# Designing a nanobody against very short patch repair endonuclease

The target is very short patch repair endonuclease from Bacilli: MLDVMTEEQRRKNMRAIKSVSKLESIVTKVLWKEGFRFRRNSKKLEGKPDISIKKYKVVIFIDSCFFHRCPLHGNIPKTNHEFWKKKLERNQERDKEVNQYYERLNWNILRIWEHDVKNDIEDVVRAISTFIKESKVN

The starting nanobody, numbered sequentially along its chain, is: EVQLVESGGGLVQAGGSLRLFCAASGFTFSVYSMAWLRQAPGKRREWVALISYSGRTDYADSVKDRFTISRDNAKNTVSLQMNSLKPEDTAIYFCARYQGSFADLWGQGTQVTVSS

Backbone model:
Amino acid sequence: MLDVMTEEQRRKNMRAIKSVSKLESIVTKVLWKEGFRFRRNSKKLEGKPDISIKKYKVVIFIDSCFFHRCPLHGNIPKTNHEFWKKKLERNQERDKEVNQYYERLNWNILRIWEHDVKNDIEDVVRAISTFIKESKVN
Amino acid sequence: EVQLVESGGGLVQAGGSLRLFCAASGFTFSVYSMAWLRQAPGKRREWVALISYSGRTDYADSVKDRFTISRDNAKNTVSLQMNSLKPEDTAIYFCARYQGSFADLWGQGTQVTVSS
């Protein structure tokens, strides 16, 4: 019951994971070329942020639309609905806990949706750049 | 210091129009998605409209084609143009900042009352 998922749904989930990882790499390449220095995919920081800069207390997450239930694309699958509802709600609660963790430590946290990276990667880079620069001013 | 302040609410006749405003202060407004939500008497707070930091918009089906969300990053404001208002639109309207899938900052709300 808990693991009953259509083969089609499994394929969609795997494509979504691969897509986000690929888009993240493009974003980080552009940021690096622009002179930003950061750590990618930290395993030690709470929530395992995709981009972090400890010196400026910055963490940035690039969230998949499905697993983090973005407002535009975060529909709960009808097949095995109660399982997915519980799983996705648990993911959202974990995201909230991670956000609160960094807020209590006065870190600068930003979450970027995968759909924004897909739609306009230059806007995403500009937003991240602005965020990092403003975080340096204490 | 970090806050959202709504304004523009009031009493309006059915079929009329109203424009709500939300002023943001104390944070980097331009990198956040912003939304309007509403809460009618005895009902749960419901999503109305969202505008991403890049300007993409989305609307609840019940207000689509009648409401328009917009933002001005130079003035740190979000607005909601509400046309063809119905008594069912009567609610307290809240401006919210989204961080991921959660609203993590809310205004106090502004009352909109639509009389028949």
């Amino acid at each position: 019951m808990l693991d009953v998922m259509t083969e089609e749904q499994r394929r969609k989930n795997m494509r979504a994971i691969k897509s986000v990882s690929k888009l993240e790499s493009i974003v980080t390449k552009v940021l690096w070329k622009e002179g930003f220095r950061f750590r990618r995919n930290s395993k030690k920081l709470e929530g395992k942020p995709d981009i972090s800069i400890k010196k400026y207390k910055v963490v940035i997450f690039i969230d998949s639309c499905f697993f983090h239930r973005c407002p535009l694309h975060g529909n709960i699958p009808k097949t095995n609905h109660e399982f997915w509802k519980k799983k996705l709600e648990r993911n959202q609660e974990r995201d909230k806990e991670v956000n609160q963790y960094y807020e209590r430590l006065n870190w600068n946290i930003l979450r970027i949706w995968e759909h924004d990276v897909k739609n306009d990667i230059e806007d995403v880079v500009r937003a991240i750049s602005t965020f990092i620069k403003e975080s340096k001013v204490n | 210091e970090v806050q959202l302040v709504e304004s523009g609410g009031g009493l309006v006749q059915a079929g009329g129009s109203l424009r709500l405003f939300c002023a943001a202060s104390g944070f980097t407004f331009s990198v956040y998605s912003m939304a309007w939500l509403r809460q009618a008497p005895g009902k749960r707070r419901e999503w109305v409209a969202l505008i991403s930091y890049s300007g993409r918009t989305d609307y609840a089906d019940s207000v689509k084609d009648r409401f328009t969300i917009s933002r001005d990053n130079a003035k740190n404001t979000v607005s909601l143009q509400m046309n063809s208002l119905k008594p069912e639109d009567t609610a307290i309207y809240f401006c919210a900042r989204y961080q991921g899938s959660f609203a993590d900052l809310w205004g106090q709300g502004t009352q909109v009352t639509v009389s028949s």

All structures and outcomes here are computed, with each design judged by its predicted interface rather than by experiment.

## CDR2, CDR3 and the target's helices

Problem: The starting nanobody, our first template, receives Y53F + G100S. Its Tyr53 rests on target Ile112, Asp116, Val124 and Ala127, while Gly100 grazes target Arg111 and Trp113. What happens?

Solution: Predicted affinity is higher, and this candidate becomes the template. Phe53 trades target Ile112 for Asp123, and Ser100 hydrogen-bonds to target Asp63 and, through a backbone bond, Trp113. Removing a hydroxyl may suit the nonpolar Val124 and Ala127, but either change could explain the gain.

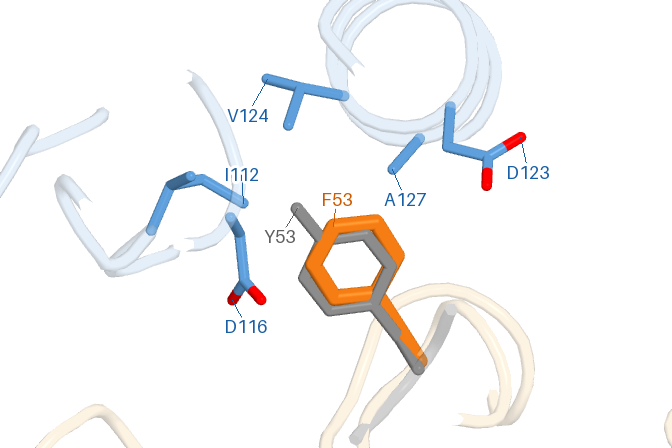
Y53F near target Ile112, Asp116, Asp123, Val124 and Ala127, with the old side chain gray, the new one orange and the target's residues blue. The close-ups each come from a single predicted structure, whose polar contacts are dashed; the text counts only contacts that most of the models share.

Problem: Binder Arg56 forms a salt bridge with target Asp116 and touches Asn119. Binder Phe102 lies against target Asp95, Lys96, Asn99 and Arg111. How does R56T + F102Q fare?

Solution: It is far less likely to bind, by the model, which cannot place it reliably. Threonine lacks arginine's charge and reach, and glutamine lacks a broad ring, so both losses may matter.

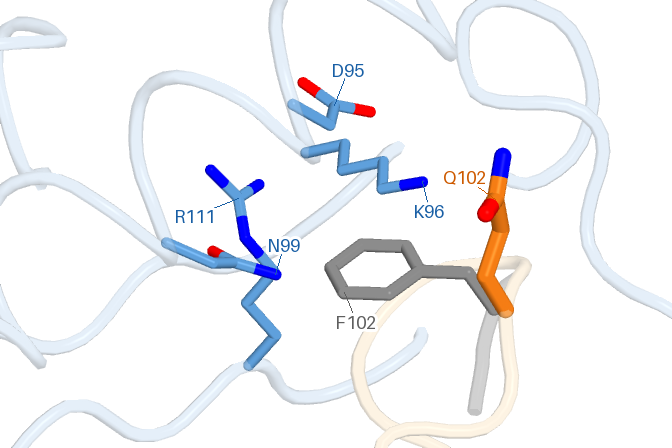
F102Q with target Asp95, Lys96, Asn99 and Arg111.

Problem: Binder Phe53 covers target Asp116, Asp123, Val124 and Ala127, and binder Ser100 nestles among target Asp63, Arg111 and Trp113. What follows from F53N + S100Y?

Solution: The pair is predicted to impair binding severely, leaving no dependable pose. Asparagine probably covers the nonpolar patch poorly, and tyrosine may be too bulky for a space that held glycine or serine.

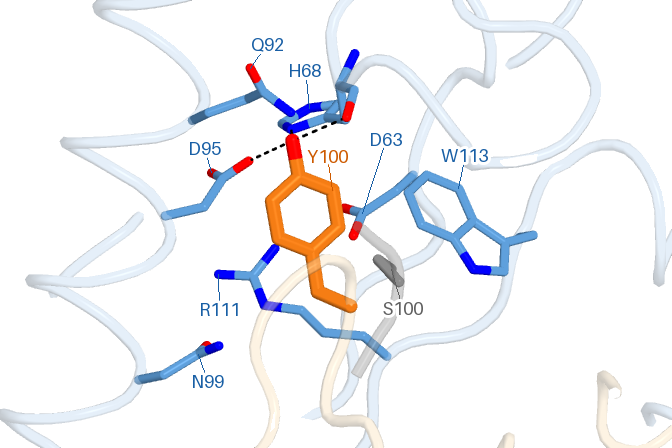
S100Y among target Asp63, His68, Gln92, Asp95, Asn99, Arg111 and Trp113.

Problem: Consider S30I + F102V. Binder Ser30 only brushes target Thr130, whereas Phe102 leans on the target helix bearing Asp95, Lys96 and Asn99. What is expected?

Solution: Predicted affinity is much lower, and the binder's position is uncertain. Short, branched valine may fail to span the helix surface, although Ile30 could also interfere.

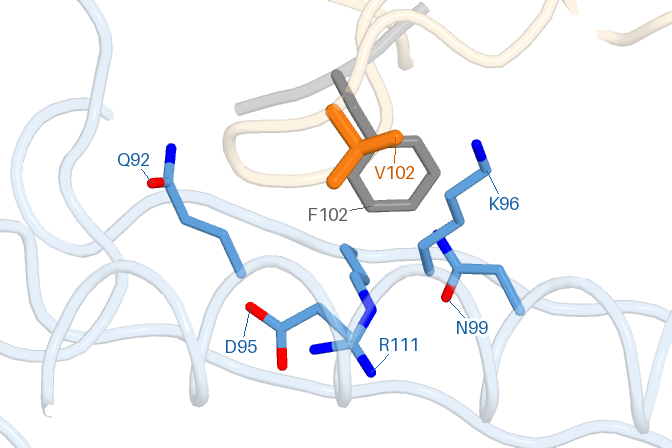
F102V beside target Gln92, Asp95, Lys96, Asn99 and Arg111.

## CDR1 and the surface around Leu110

Problem: Binder Thr28 touches target Glu134, and Phe102 still meets target Asp95, Lys96, Asn99 and Arg111. How does T28R + F102Y compare?

Solution: This candidate is less likely to bind, by the model. Arg28 gains a salt bridge to target Glu134, a hydrogen bond to Asn108 and contact with Phe131. Tyr102 hydrogen-bonds to target Asn99 and keeps Lys96. However, the binder shifts: its Val31 leaves target Ala127 and Thr130, and its Tyr32 leaves Leu110. The lost packing may outweigh the new bonds.

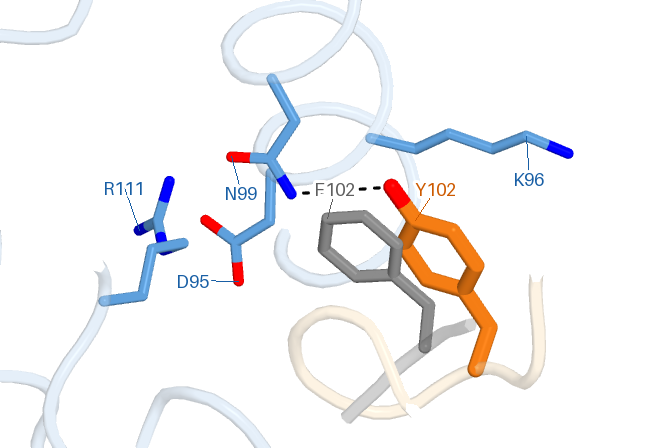
F102Y with target Asp95, Lys96, Asn99 and Arg111.

Problem: Binder Tyr32 sits on target Leu110, while binder Tyr98 has no consistent partner. What does Y32F + Y98R do?

Solution: It is predicted to improve binding and becomes the template. Phe32 contacts both Leu110 and Phe131 of the target, and Arg98 lightly touches target Pro71. A few contacts disappear, including the hydrogen bond from Ser100 to target Asp63. A nonpolar ring plausibly suits these hydrophobic neighbors, though its contribution cannot be separated from Arg98's.

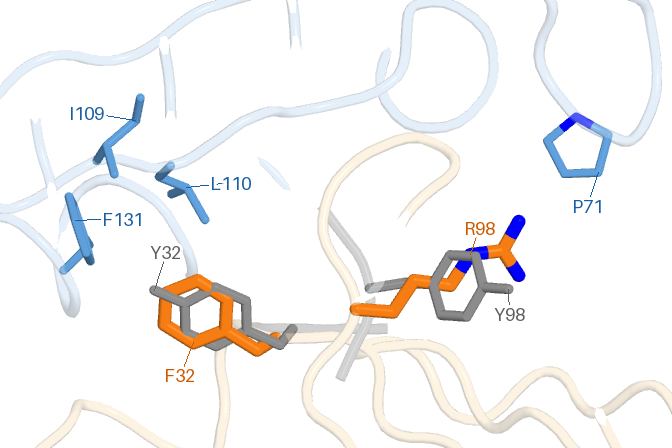
Y32F + Y98R with target Pro71, Ile109, Leu110 and Phe131.

Problem: Binder Val31 fits against target Ala127, Thr130 and Phe131. Binder Gln99 hydrogen-bonds to the target backbone at Ile109 and Arg111. What about V31K + Q99W?

Solution: Predicted affinity drops sharply, and no convincing pose emerges. Lysine would bring charge to a largely nonpolar patch, while tryptophan cannot reproduce the way glutamine's amide both donates and accepts hydrogen bonds.

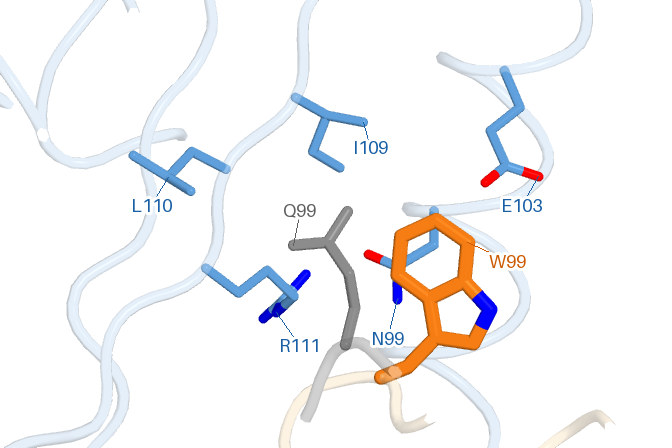
Q99W near target Asn99, Glu103, Ile109, Leu110 and Arg111.

Problem: In this template, Phe53 contacts target Asp116, Asp123 and Ala127, and Phe102 contacts target Asp95, Lys96 and Asn99. How does F53Y + F102L perform?

Solution: By the model, binding is far less likely, with no reliable placement. The starting nanobody docks with Tyr53, so losing the ring at 102 is the likelier cause, but the changes are not tested separately.

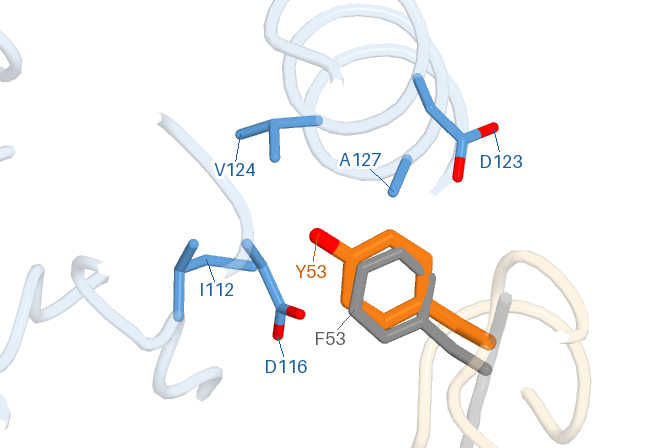
F53Y with target Ile112, Asp116, Asp123, Val124 and Ala127.

## Around Asp116 and Ala127

Problem: Binder Ser33 makes no lasting contact, and Ser100 now only skims target Asp63, Asp95, Arg111 and Trp113. What comes of S33D + S100A?

Solution: The candidate is more likely to bind, by the model, and takes over as the template. Ala100 keeps the same light contacts, and binder Ser101 gains packing against target Gln92. Asp33 lies near target Asp116, where like charges should repel, so the contacts do not readily explain the gain.

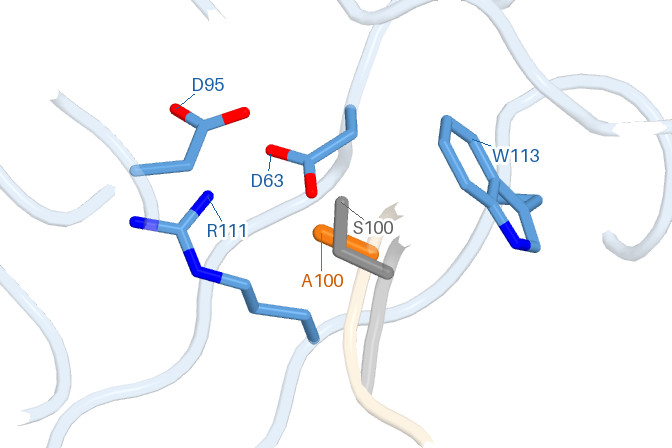
S100A among target Asp63, Asp95, Arg111 and Trp113.

Problem: V31M + R56Y replaces the binder's valine on target Ala127, Thr130 and Phe131, along with the arginine paired with target Asp116. What is the effect?

Solution: A large fall in affinity is predicted, and the pose is unresolved. Tyrosine cannot form the salt bridge, and methionine, though nonpolar, may be too long for valine's site.

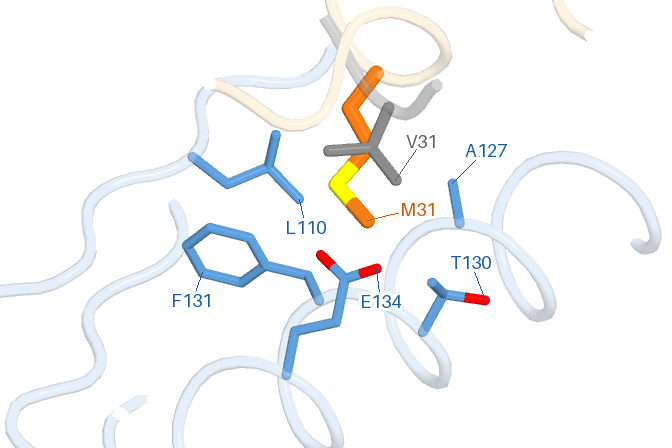
V31M beside target Leu110, Ala127, Thr130, Phe131 and Glu134.

Problem: Binder Val31 and Phe53 both touch target Ala127, with Val31 also reaching Phe131 and Phe53 reaching Val124. How does V31T + F53A fare?

Solution: These changes are predicted to impair binding greatly, and the model finds no trustworthy arrangement. Threonine keeps valine's shape but adds polarity, while alanine removes the ring. Together they probably strip nonpolar cover from this helix.

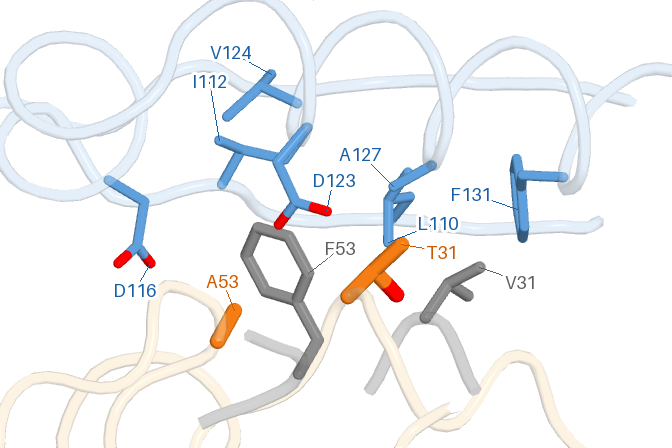
V31T + F53A with target Leu110, Ile112, Asp116, Asp123, Val124, Ala127 and Phe131.

Problem: Binder Phe32 lies on target Leu110 and Phe131, and Arg56 pairs with target Asp116. What happens with F32L + R56V?

Solution: Predicted affinity is far lower. Leu32 only grazes target Leu110, Val56 merely brushes target Leu72 and Asn119, and binder Val31 loses Phe131. A new hydrogen bond from Thr28 to target Glu134 apparently cannot offset the missing salt bridge and looser packing.

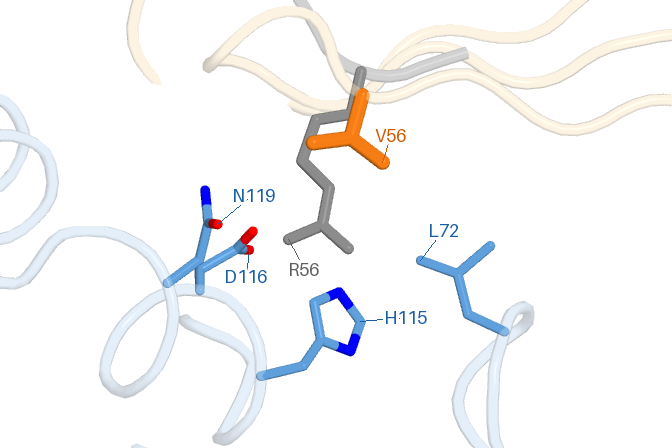
R56V near target Leu72, His115, Asp116 and Asn119.

## The Ile109–Arg111 strand and its flanks

Problem: Binder Ser54 makes slight contact with target Asp116 and Asp123, while Gln99 bonds to the target strand's backbone. What does S54Y + Q99W yield?

Solution: The model finds it much less likely to bind and cannot settle on a pose. Both candidates carrying Trp99 behave this way, which casts suspicion on that change, although Tyr54 might also crowd its neighbors.

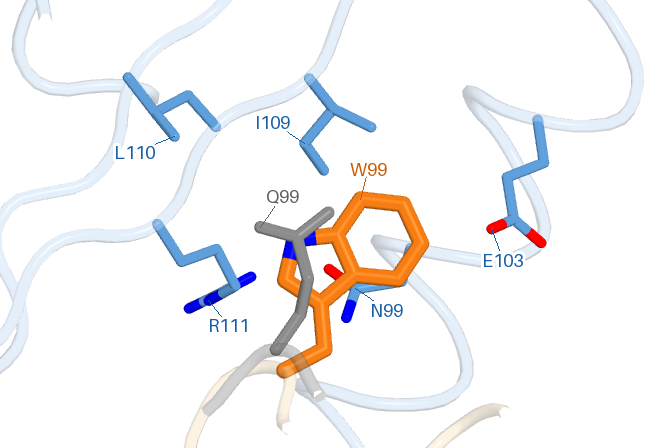
Q99W with target Asn99, Glu103, Ile109, Leu110 and Arg111.

Problem: F53L + Q99L replaces the binder's ring over target Val124 and Ala127 and its amide bonded to target Ile109 and Arg111. How do two leucines compare?

Solution: They are predicted to impair binding substantially. Leu53 makes only glancing contacts, and binder Phe32 loses target Phe131. Leu99 lies against target Asn99, Ile109 and Arg111, but its side chain cannot hydrogen-bond. Nonpolar character alone seems to replace neither the ring's breadth nor the amide's bonds.

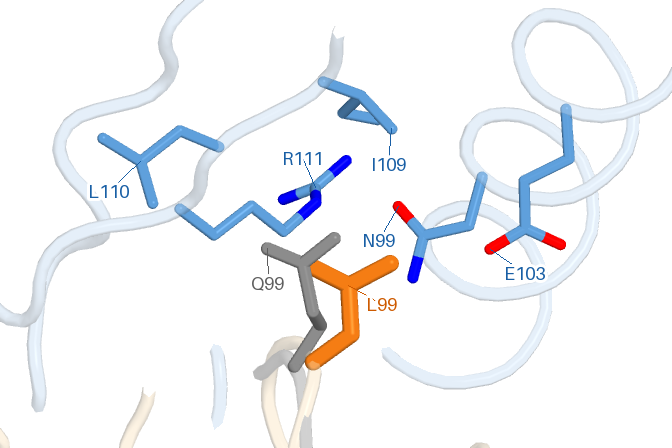
Q99L beside target Asn99, Glu103, Ile109, Leu110 and Arg111.

Problem: Binder Val31 meets target Ala127, Thr130 and Phe131, and Phe102 meets target Asp95, Lys96 and Asn99. What is expected of V31I + F102K?

Solution: Binding becomes far less likely, by the model, and no pose is credible. Lysine gives up the ring and could be repelled by target Lys96. Isoleucine adds just one carbon, but whether it fits remains unknown.

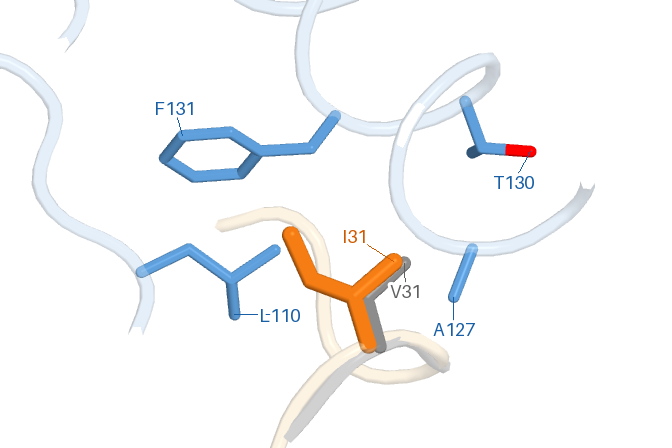
V31I, laid onto the template's pose, with target Leu110, Ala127, Thr130 and Phe131.

Problem: Binder Phe32 covers target Leu110 and Phe131, and Phe53 covers target Asp116, Asp123, Val124 and Ala127. What does F32K + F53H bring?

Solution: Predicted affinity is much lower, with the docking left uncertain. Charged lysine and the smaller, more polar histidine ring probably match these nonpolar patches poorly.

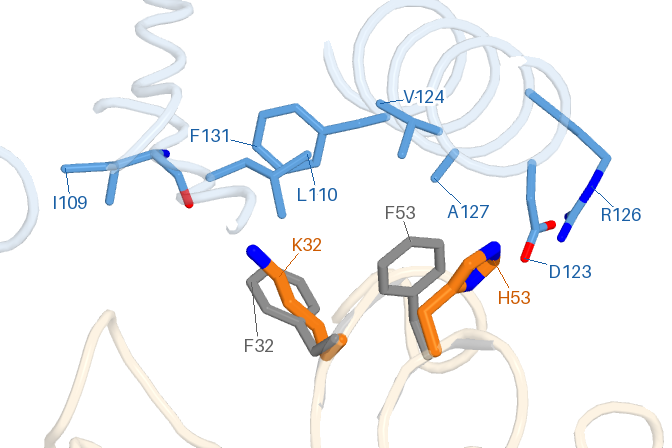
F32K + F53H, laid onto the template's pose, with target Ile109, Leu110, Asp123, Val124, Arg126, Ala127 and Phe131.

## What the target wants

The best design carries Y32F + S33D + Y53F + Y98R + G100A. It has a confidently modelled interface and far higher predicted affinity than the start.

Its sequence is: EVQLVESGGGLVQAGGSLRLFCAASGFTFSVFDMAWLRQAPGKRREWVALISFSGRTDYADSVKDRFTISRDNAKNTVSLQMNSLKPEDTAIYFCARRQASFADLWGQGTQVTVSS

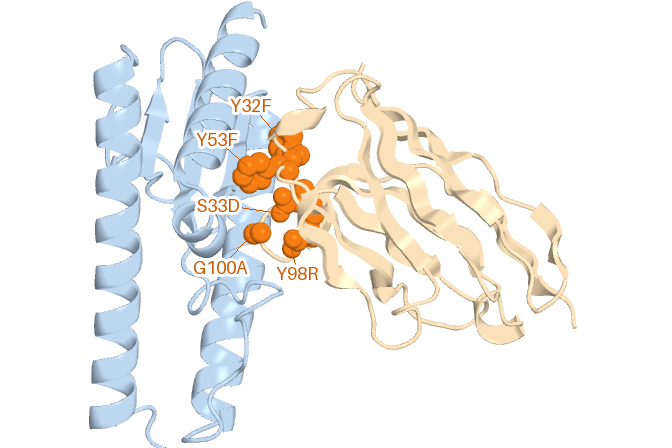
The whole final complex, with the target pale blue, the binder pale orange and side chains that differ from the start shown as orange spheres.

Because the changes come in pairs, each position's role is an inference. The predictions favor nonpolar cover across target Leu110, Val124, Ala127 and Phe131, supplied by a compact valine at binder position 31 and phenylalanines at 32 and 53. They also favor Phe102 against the target helix bearing Asp95, Lys96 and Asn99.

The favored polar anchors are binder Arg56, paired with target Asp116, and Gln99, bonded to the target backbone at Ile109 and Arg111. Ser101 adds a hydrogen bond to target Gln92. A small residue suits binder position 100, while Asp33 and Arg98 are accommodated without a clear individual benefit.

The predictions argue against shrinking the three phenylalanines, putting charged or polar groups on the nonpolar patches, adding bulk at 99 or 100, removing the salt bridge or the glutamine's amide, and gaining bonds at the edge at the cost of central packing.